# Working through a nanobody interface on an SCP2 domain

## The target and its site

The target is an SCP2 domain-containing protein from Pseudomonadota; the sequence may be one domain of a longer protein. SCP2 domains are best known for binding lipids.

Target sequence: MSRPAKYVQGSPGWFDMIGALLCEAIAQEGPDPHLEWSFVERYSDGFELAPGLIQGIRLDIRSGEARYRVGVGREEAGDATVDVTSATARELNRLPQAEPGFDRMMAAALAAGSLRIEGDLTPIAAALSKTHDEIVARTV

The binder is a nanobody, numbered here sequentially along its chain, not by an antibody scheme.

Starting binder sequence: QVQLVESGGGLVQAGGSLRLSCAASGSGSFIFRYGWYRQAPGKQRELVAAINFFGRKKYADSVKGRFTLSRDNAKNTVYLQMNSLKPEDTAVYYCNVASAGDYWGQGTQVTVSS

Predicted structure:
């Protein structure tokens, strides 16, 4: 067996890995075919990946299918939007979900404002939960 | 800003049950985690049970199998079902919410008599 590929956090390849894992998890869930919903995660201190696009990912669920795009506008928002510093994202992606430190870091980041969440994440919550530890394993 | 209203405490005989409720109100801030803590006289406050946004639950060893935490996202409410209560469960129970701040309820007294 080969080891899974690892990706430098915040790189275009890293976001591409995230999007692929999330879309596969959503496809396995069989989402409501009438759901029209969008998710944006962006790094509040993100650098440009291309003109007008900073570190981040957009995921759209339409007609029961999920698609993603790497890179987001600096003010781009979805129905739910996560705005996180790159340092906080790195710390969270070093912690498997079952580690007590994961919940503590989430709570501390929310209180400090280094993680901000607007809108209802419920449509993606299961996919986020299913994929997090794999993301941790594939992140450098 | 989040405001917490606790209810459901009271006096109960050993072996009995109580259901605590904690309703969160205020701005539409994302709530990552609800927790129930308790503090008996002369003791430090301790975690009893917590549930995060993803549904992952955590219980103190002393209450596992007897207490059940559930979350109703539509009502922004968390419930602690407390079964097979023992005198050592006697304490003030506090609701805690992790959101864009750390928020605490005023506490509700639970008293378990022999």

Every structure and every binding outcome below is computed; none has been measured at the bench.

The site is mostly helical and largely greasy. Target residues Phe102, Met106, Ala107, Leu110, Ala111, Ala125 and Leu128 supply nonpolar surface, joined by Ile117 from a strand and Leu121 from a loop. Asp103 brings a negative charge, while Gln97, Thr122 and Ser129 are polar.

In the starting binder, CDR1 residue Phe30 packs against Leu110, Ile117 and Leu121, and Phe32 against Asp103, Met106 and Leu110. In CDR2, Asn52 hydrogen-bonds to Asp103, Phe53 covers Leu121 and Ala125, Phe54 meets Phe102, Leu128 and Ser129, and Arg56 lies against Gln97.

Each candidate below is compared with the parent, the best design so far.

## The aromatic face of CDR1 and CDR2

The first candidate alters Phe32 and Phe53, whose contacts are given above, and CDR3 residue Ser99, which only grazes Leu110 and Ala111. Should I expect Phe32Tyr, Phe53Tyr and Ser99Trp to boost binding?

Result: No, expect a large decline; the parent stays. Tyr32 gains a hydrogen bond to Asp103 but loses Leu110. Tyr53 keeps its packing and adds hydrogen bonds to Asp120 and to the backbone of Leu121 and Thr122. Trp99 still makes only light contact. Perhaps the new polar contacts do not repay placing hydroxyl groups on a greasy surface.

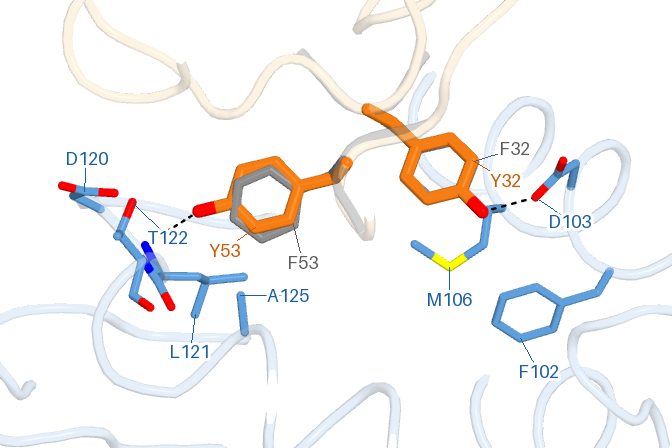
Phe32Tyr and Phe53Tyr near target residues Phe102, Asp103, Met106, Asp120, Leu121, Thr122 and Ala125, with old side chains gray, new ones orange and the target's residues blue. Dashes in these pictures mark polar contacts in a single prediction; the description keeps to bonds found in a majority of the models.

Position 32 comes up again, with Phe32 still on Asp103, Met106 and Leu110. The second change is in CDR3, where Asp102 has no lasting contact with the target. How does Phe32Trp with Asp102Val look for binding?

Result: Promising: predicted binding improves, and both changes enter the parent. Trp32 keeps the old packing, adds Phe102 and hydrogen-bonds to Asp103. Val102 still touches nothing steadily. Nearby, Phe54 gains Gln97, His132 and a hydrogen bond from its backbone to Ser129. A likely reason is that tryptophan offers a larger aromatic surface and can also hydrogen-bond.

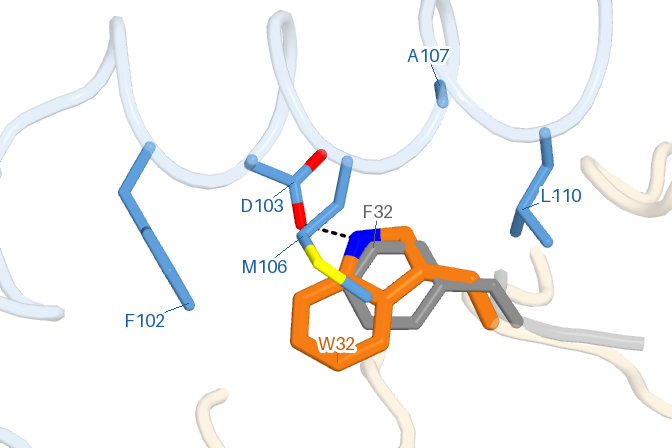
Phe32Trp near target residues Phe102, Asp103, Met106, Ala107 and Leu110.

## The CDR2 edge and the base of CDR3

In the new parent, Arg56 at the edge of CDR2 lies against the target's Ala98. Tyr34, in CDR1, makes no steady contact. Say whether Tyr34Met plus Arg56Asn raises binding.

Result: It doesn't; predicted binding is flat, and the parent stays. Asn56 forms a hydrogen bond to Gln97, and Met34 remains out of contact. Trp32 gains Ala107 and a hydrogen bond to the backbone of Asp103, but framework residue Asn73 loses its packing on Thr122. These gains and losses may simply offset one another.

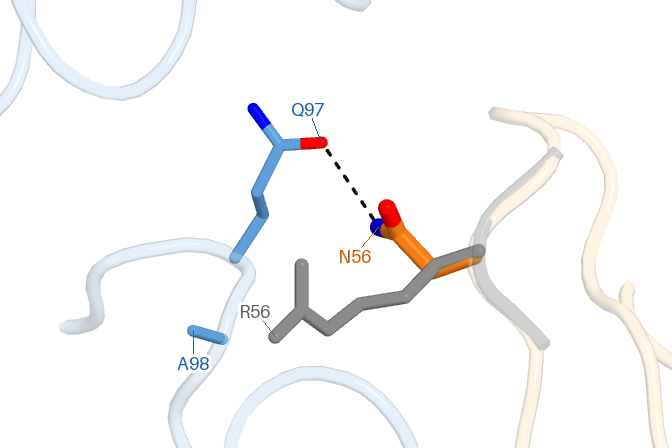
Arg56Asn near target residues Gln97 and Ala98.

Next, Trp32 changes while it is packing on Phe102, Asp103, Met106 and Leu110 and hydrogen-bonding to Asp103. The binder's own Ala98, at the base of CDR3, grazes Ala107. True or false: Trp32Gln and Ala98Tyr together would cost the binder some of its binding to the target.

Result: True, a large loss is predicted, and the parent stays. The model cannot place this candidate reliably, so no new contacts can be read. Glutamine is polar and has no ring, which plausibly suits the greasy surface poorly, but Tyr98 may share the blame.

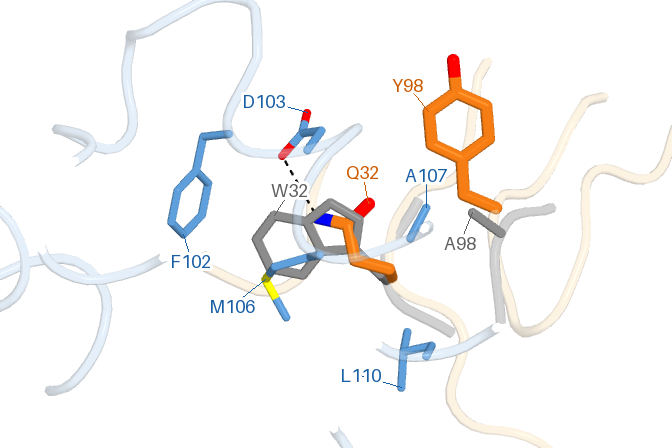
Trp32Gln and Ala98Tyr near target residues Phe102, Asp103, Met106, Ala107 and Leu110.

Arg56Asn returns in new company. Arg56 again starts against the target's Ala98, the binder's Ala98 grazes Ala107, and Ser29 in CDR1 has no steady contact. Would Ser29Glu, Arg56Asn and Ala98Val strengthen how the binder grips the target?

Result: Yes, binding is predicted to strengthen, and all three changes join the parent. Asn56 again hydrogen-bonds to Gln97, Val98 now packs on Ala107, and Glu29 stays clear of the target. Valine's extra nonpolar bulk may help against Ala107, though no candidate tests it alone.

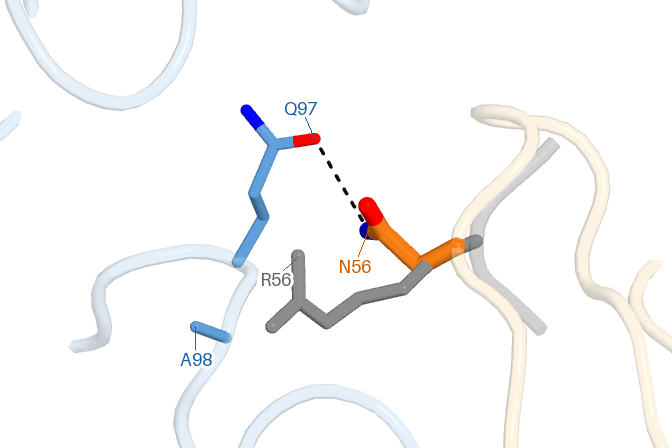
Arg56Asn near target residues Gln97 and Ala98.

## The CDR3 tip and its aromatic neighbors

Three contact positions change together: Phe53 on Leu121 and Ala125, Val98 on Ala107, and Ala100, which lightly touches Leu110 and Ala111 from the CDR3 tip. With respect to the target, does the Phe53Ile, Val98Ile, Ala100Asn variant bind more tightly than the parent?

Result: No; binding is predicted to be far weaker, and the parent stays. Ile53 keeps Ala125 but loses Leu121. Ile98 adds Leu110, and Asn100 packs on Arg116 and hydrogen-bonds to the backbone of Ile117. The whole binder shifts, and Phe54 loses His132 and its backbone hydrogen bond to Ser129. Isoleucine's lack of a flat aromatic ring may be part of the cost.

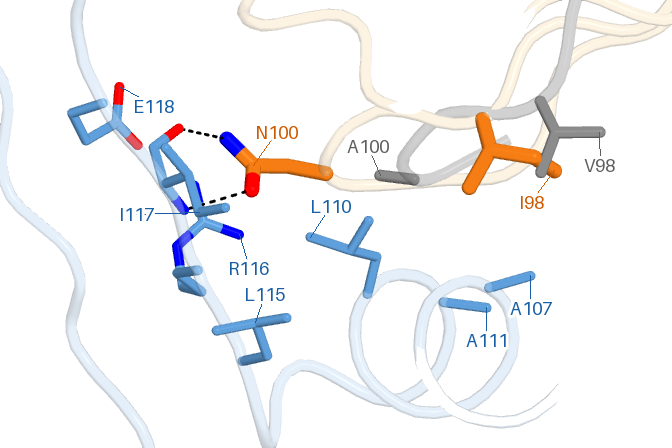
Ala100Asn and Val98Ile near target residues Ala107, Leu110, Ala111, Leu115, Arg116, Ile117 and Glu118.

Now the side chains shrink. Phe30 spans Leu110, Ile117 and Leu121; Phe53 covers Leu121 and Ala125; Ala100 has its light touches on Leu110 and Ala111. Should I expect Phe30Ala, Phe53Leu and Ala100Gly to boost binding?

Result: No, expect a large decline; the parent stays. Ala30 keeps only Ile117, adding a hydrogen bond between the two backbones. Leu53 keeps Leu121 but not Ala125, and Gly100 touches what Ala100 did. Asn73 exchanges packing on Thr122 for a hydrogen bond. The likely reason is lost greasy coverage, shared between positions 30 and 53.

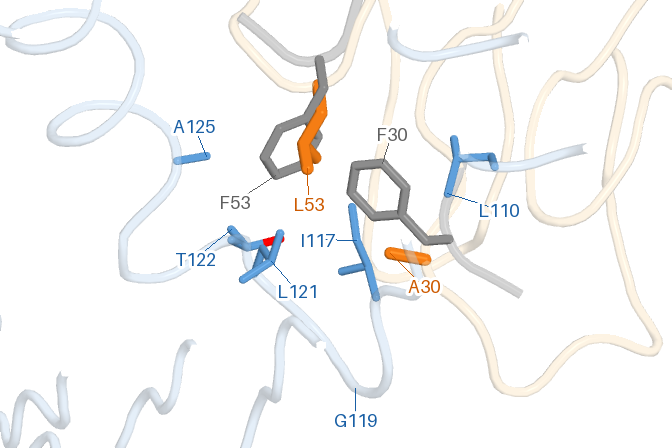
Phe30Ala and Phe53Leu near target residues Leu110, Ile117, Gly119, Leu121, Thr122 and Ala125.

Rings can also be added. Asn56 currently hydrogen-bonds to Gln97, and Ala100 still only brushes Leu110 and Ala111. How does Asn56Tyr with Ala100His look for binding?

Result: Poor; predicted binding deteriorates, and the parent stays. His100 packs on Leu110 and Ile117 and hydrogen-bonds to the backbone of Ile117, while Tyr56 lies on the target's Ala98. But the hydrogen bonds from position 56 to Gln97 and from Asn52 to Asp103 both disappear. Losing those polar contacts may outweigh the gains.

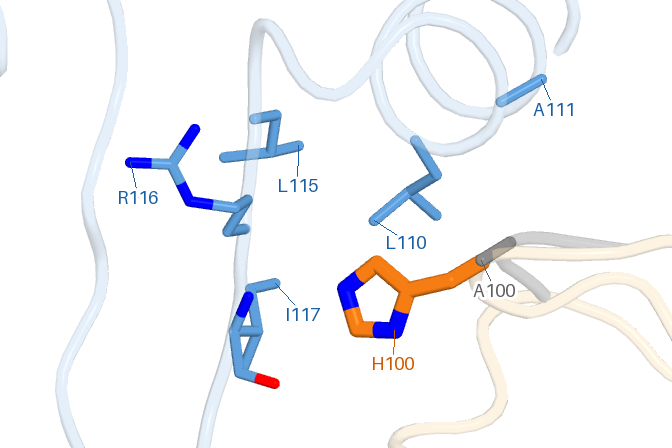
Ala100His near target residues Leu110, Ala111, Leu115, Arg116 and Ile117.

The same CDR3 position takes its largest side chain yet, while Phe53 again leaves Leu121 and Ala125. Ala100 starts from light contact with Leu110 and Ala111. Say whether Phe53Val plus Ala100Trp raises binding.

Result: It doesn't; it is predicted to lower it greatly, and the parent stays. Val53 merely brushes Ala125. Trp100 reaches Leu110, Ala111, Arg116, Ile117 and Glu118, but only lightly. Valine is probably too small to replace phenylalanine's coverage, and the bulky tryptophan gains little firm contact in return.

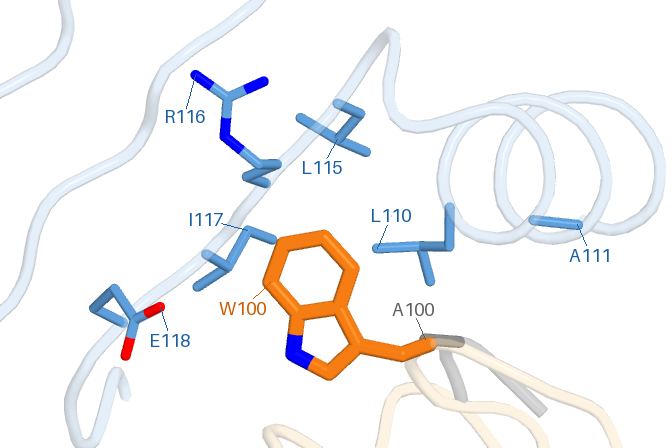
Ala100Trp near target residues Leu110, Ala111, Leu115, Arg116, Ile117 and Glu118.

Two greasy side chains are exchanged for other greasy ones: Phe30, on Leu110, Ile117 and Leu121, and Phe53, on Leu121 and Ala125. True or false: Phe30Met and Phe53Trp would cost the binder some of its binding to the target.

Result: True, a loss is predicted, and the parent stays. Met30 keeps only Ile117. Trp53 holds both old contacts and adds Leu128, so the contacts at position 53 do not explain the decline. The lost coverage at position 30 is a more plausible reason, though the pair is never separated.

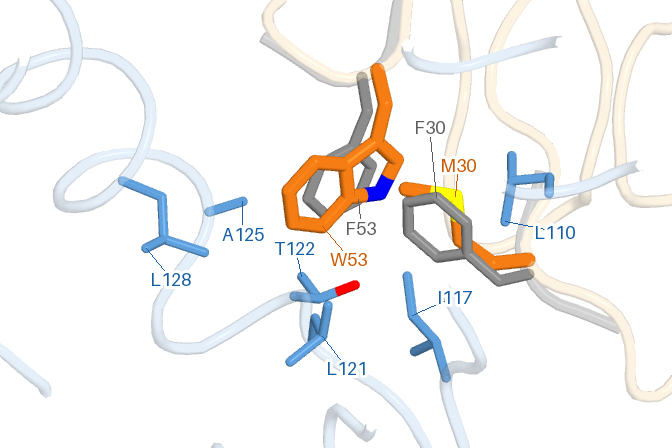
Phe53Trp and Phe30Met near target residues Leu110, Ile117, Leu121, Thr122, Ala125 and Leu128.

Four changes now arrive together. In CDR1, Arg33 and Tyr34 have no steady contact; in CDR3, Gly101 has none either, and Ala100 grazes Leu110 and Ala111. Would Arg33Ile, Tyr34Met, Ala100Pro and Gly101Asn strengthen how the binder grips the target?

Result: Yes, binding is predicted to strengthen, and all four changes join the parent. Ile33 packs on Asp103 and Pro100 on Leu110; Met34 and Asn101 remain out of contact. Trp32 gains Ala107 and now hydrogen-bonds to the backbone of Asp103, while Phe54 gives up Gln97 and His132. Proline's nonpolar surface plausibly suits Leu110, but the benefit cannot be assigned to one change.

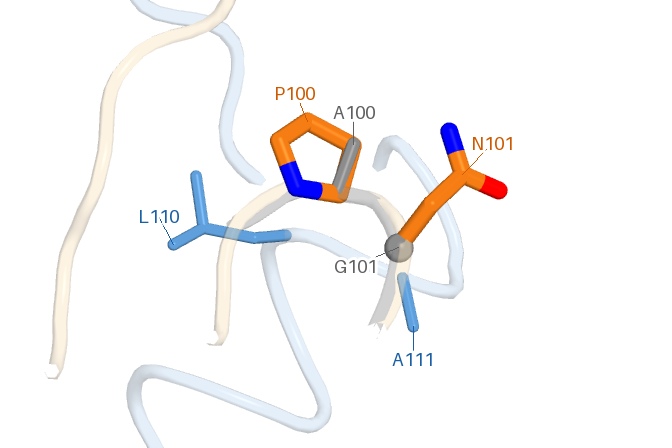
Ala100Pro and Gly101Asn near target residues Leu110 and Ala111.

## CDR1 and CDR2 around Asp103

In this parent, Trp32 packs on Phe102, Asp103, Met106, Ala107 and Leu110 and hydrogen-bonds to the backbone of Asp103. Asn52 also hydrogen-bonds to Asp103, and Phe30 holds Leu110, Ile117 and Leu121. With respect to the target, does the Phe30Trp, Trp32Arg, Asn52Ile variant bind more tightly than the parent?

Result: No; binding is predicted to be far weaker, and the parent stays. No trustworthy placement emerges, so the new contacts are unknown. Arginine's charge might seem to suit Asp103, but it replaces an aromatic side chain on a mostly greasy surface, which may cost more.

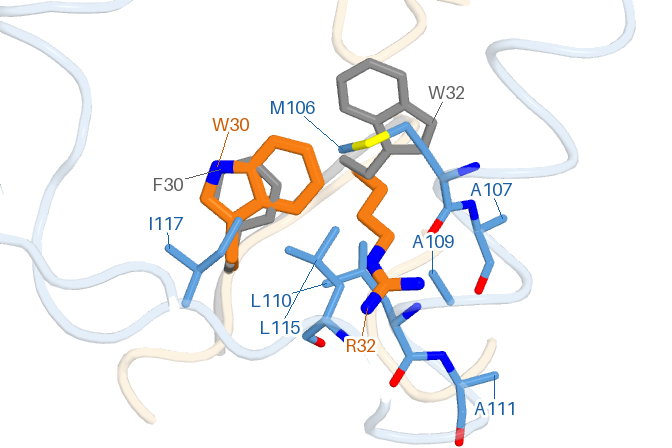
Trp32Arg and Phe30Trp, with the variant laid onto the earlier design's pose, near target residues Met106, Ala107, Ala109, Leu110, Ala111, Leu115 and Ile117.

Trp32 changes again, now with Phe53 on Leu121 and Ala125, Phe54 on Phe102, Leu128 and Ser129, and Val98 grazing Ala107. Should I expect Trp32His, Phe53Tyr, Phe54Asn and Val98Ile to boost binding?

Result: No, expect a large decline; the parent stays. The model moves the binder elsewhere on the target: His32 meets Pro12, Asn54 hydrogen-bonds to the backbone of Tyr68, Ile98 packs on Leu49 and Ala50, and Tyr53 finds no steady partner. Making three aromatic positions more polar probably weakens the hold on the original greasy site.

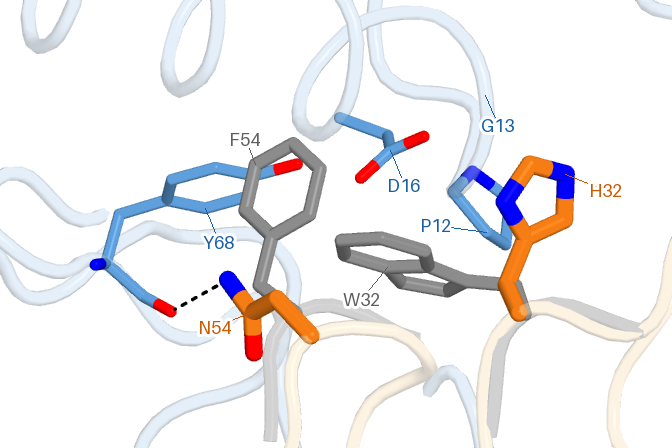
Trp32His and Phe54Asn, with the old binder laid onto the new pose, near target residues Pro12, Gly13, Asp16 and Tyr68.

Here the same Trp32 contacts are at stake, along with Asn52's hydrogen bond to Asp103. Lys58, late in CDR2, grazes Pro100 and Asp103, and Val98 grazes Ala107. How does Trp32Ile with Asn52His, Lys58Leu and Val98Tyr look for binding?

Result: Poor; predicted binding deteriorates greatly, and the parent stays. Ile32 keeps Met106, Ala107 and Leu110 but loses Phe102 and Asp103. His52 preserves its hydrogen bond, Tyr98 packs on Asp103, and Leu58 loses touch. The binder shifts, costing Ile33 its packing on Asp103 and Asn56 its bond to Gln97. Isoleucine is greasy but has no ring and no side-chain hydrogen bond to offer, a plausible part of the loss.

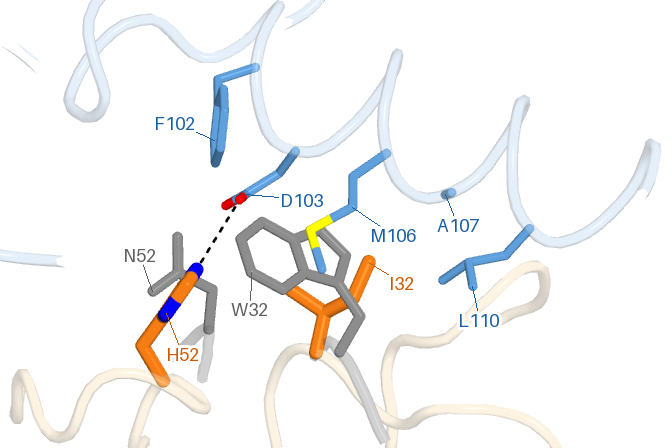
Trp32Ile and Asn52His near target residues Phe102, Asp103, Met106, Ala107 and Leu110.

Charge is tested next. Phe30 and Trp32 hold their usual greasy contacts, Trp32 also bonding to the backbone of Asp103; Ile33 packs on Asp103, and Asn56 hydrogen-bonds to Gln97. Say whether Phe30Asp, Trp32Asp, Ile33Leu and Asn56Val raise binding.

Result: They don't; they are predicted to lower it greatly, and the parent stays. The candidate has no dependable placement. Two added negative charges probably fit badly with greasy surface and the target's own Asp103, but the roles of Leu33 and Val56 stay unresolved.

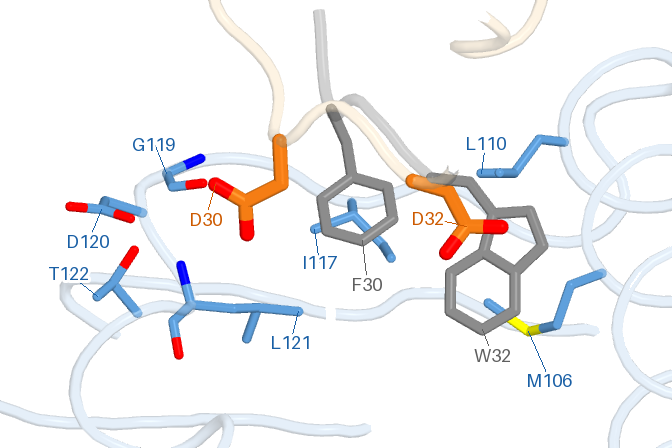
Trp32Asp and Phe30Asp, with the variant laid onto the earlier design's pose, near target residues Met106, Leu110, Ile117, Gly119, Asp120, Leu121 and Thr122.

Milder replacements follow for Trp32, which spans Phe102 through Leu110, for Asn52, bonded to Asp103, and for Phe54, on Phe102, Leu128 and Ser129. True or false: Trp32Tyr, Asn52Thr and Phe54Met would cost the binder some of its binding to the target.

Result: True, a large loss is predicted, and the parent stays. Tyr32 hydrogen-bonds to Asp103 and packs on it, Met106 and Leu110, but misses Phe102 and Ala107. Thr52 only brushes Asp103. Met54 keeps Leu128 and Ser129, with a hydrogen bond from its backbone to Ser129, but also leaves Phe102. Reduced aromatic coverage around Phe102 may explain part of the drop.

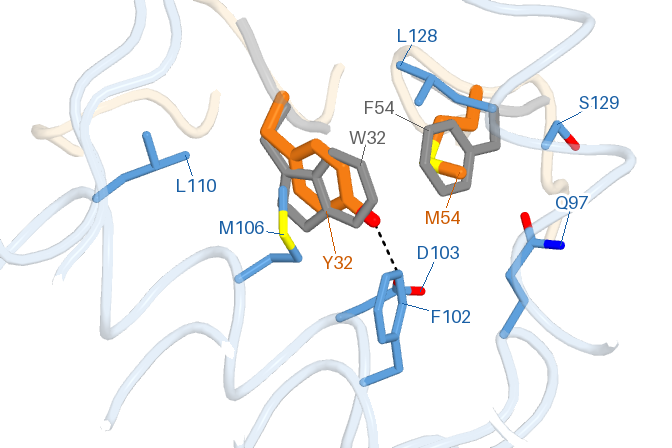
Trp32Tyr and Phe54Met near target residues Gln97, Phe102, Asp103, Met106, Leu110, Leu128 and Ser129.

A smaller pair of changes trims Ile33, which packs on Asp103, and Phe53, which covers Leu121 and Ala125. Would Ile33Val and Phe53Ile strengthen how the binder grips the target?

Result: No, the grip is predicted to weaken, and the parent stays. Val33 only brushes Asp103, and Ile53 only brushes Ala125. Trp32 loses Ala107 and hydrogen-bonds to Asp103 without using that residue's backbone. Both replacements are smaller, so reduced packing is a reasonable explanation.

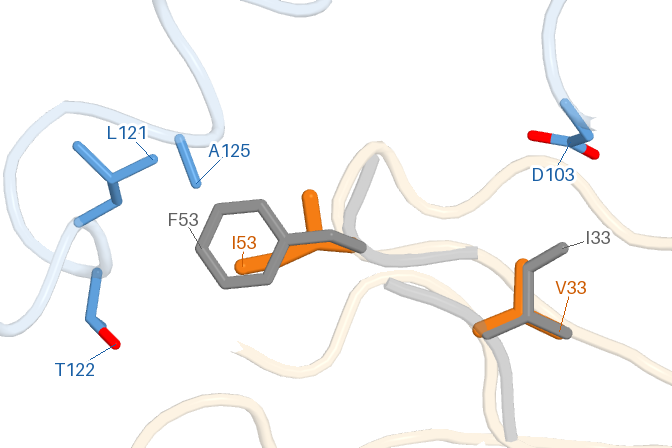
Phe53Ile and Ile33Val near target residues Asp103, Leu121, Thr122 and Ala125.

The remaining changes all sit in CDR2: Asn52, bonded to Asp103; Phe54, on Phe102, Leu128 and Ser129; and Lys58, grazing Pro100 and Asp103. With respect to the target, does the Asn52Arg, Phe54Asn, Lys58Ile variant bind more tightly than the parent?

Result: No; binding is predicted to be far weaker, and the parent stays. Again the placement is too uncertain to read contacts. Polar asparagine is a doubtful substitute for phenylalanine beside Phe102 and Leu128, but the three effects cannot be separated.

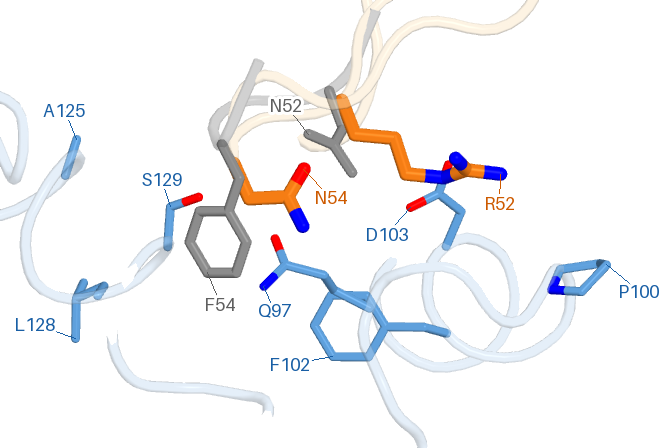
Phe54Asn and Asn52Arg, with the variant laid onto the earlier design's pose, near target residues Gln97, Pro100, Phe102, Asp103, Ala125, Leu128 and Ser129.

## The assembled interface

The overall best is the parent completed by Arg33Ile, Tyr34Met, Ala100Pro and Gly101Asn. It also carries Phe32Trp, Asp102Val, Ser29Glu, Arg56Asn and Ala98Val. Its predicted binding is far better than the starting design's, and its modelled interface is well defined.

Final binder sequence: QVQLVESGGGLVQAGGSLRLSCAASGSGEFIWIMGWYRQAPGKQRELVAAINFFGNKKYADSVKGRFTLSRDNAKNTVYLQMNSLKPEDTAVYYCNVVSPNVYWGQGTQVTVSS

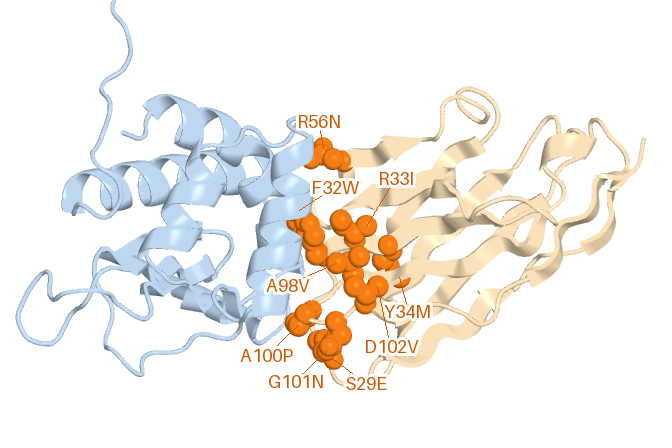
The whole final complex, with the target pale blue, the binder pale orange and the side chains that differ from the start shown as orange spheres.

## What this target wants from a binder

The predictions favor a broad aromatic face. Position 32 carries its center, and tryptophan is the best choice seen there: it covers Phe102, Met106, Ala107 and Leu110 while hydrogen-bonding at Asp103. Every replacement tried for it accompanies a large predicted loss, always alongside other changes.

Phenylalanine is favored at 30, 53 and 54. Position 30 serves Leu110, Ile117 and Leu121; position 53 serves Leu121 and Ala125; position 54 serves Phe102, Leu128 and Ser129. Smaller or more polar replacements generally lose coverage where contacts can be read. More contact is no guarantee, however, as Phe53Trp shows.

Around this face, the predictions favor asparagine at 52, near Asp103, and at 56, near Gln97. A hydrogen bond alone is not enough: His52 keeps its bond in a candidate that does much worse. Isoleucine at 33 and proline at 100 add nonpolar packing in the best design, and valine at 98 arrives with an improvement. Their separate contributions remain untested, as do those of the changes that never touch the target.

What to avoid, on these predictions, is charge or extra polarity on the greasy face, side chains too small to cover it, and new CDR3 contacts bought at the expense of the CDR1 and CDR2 core.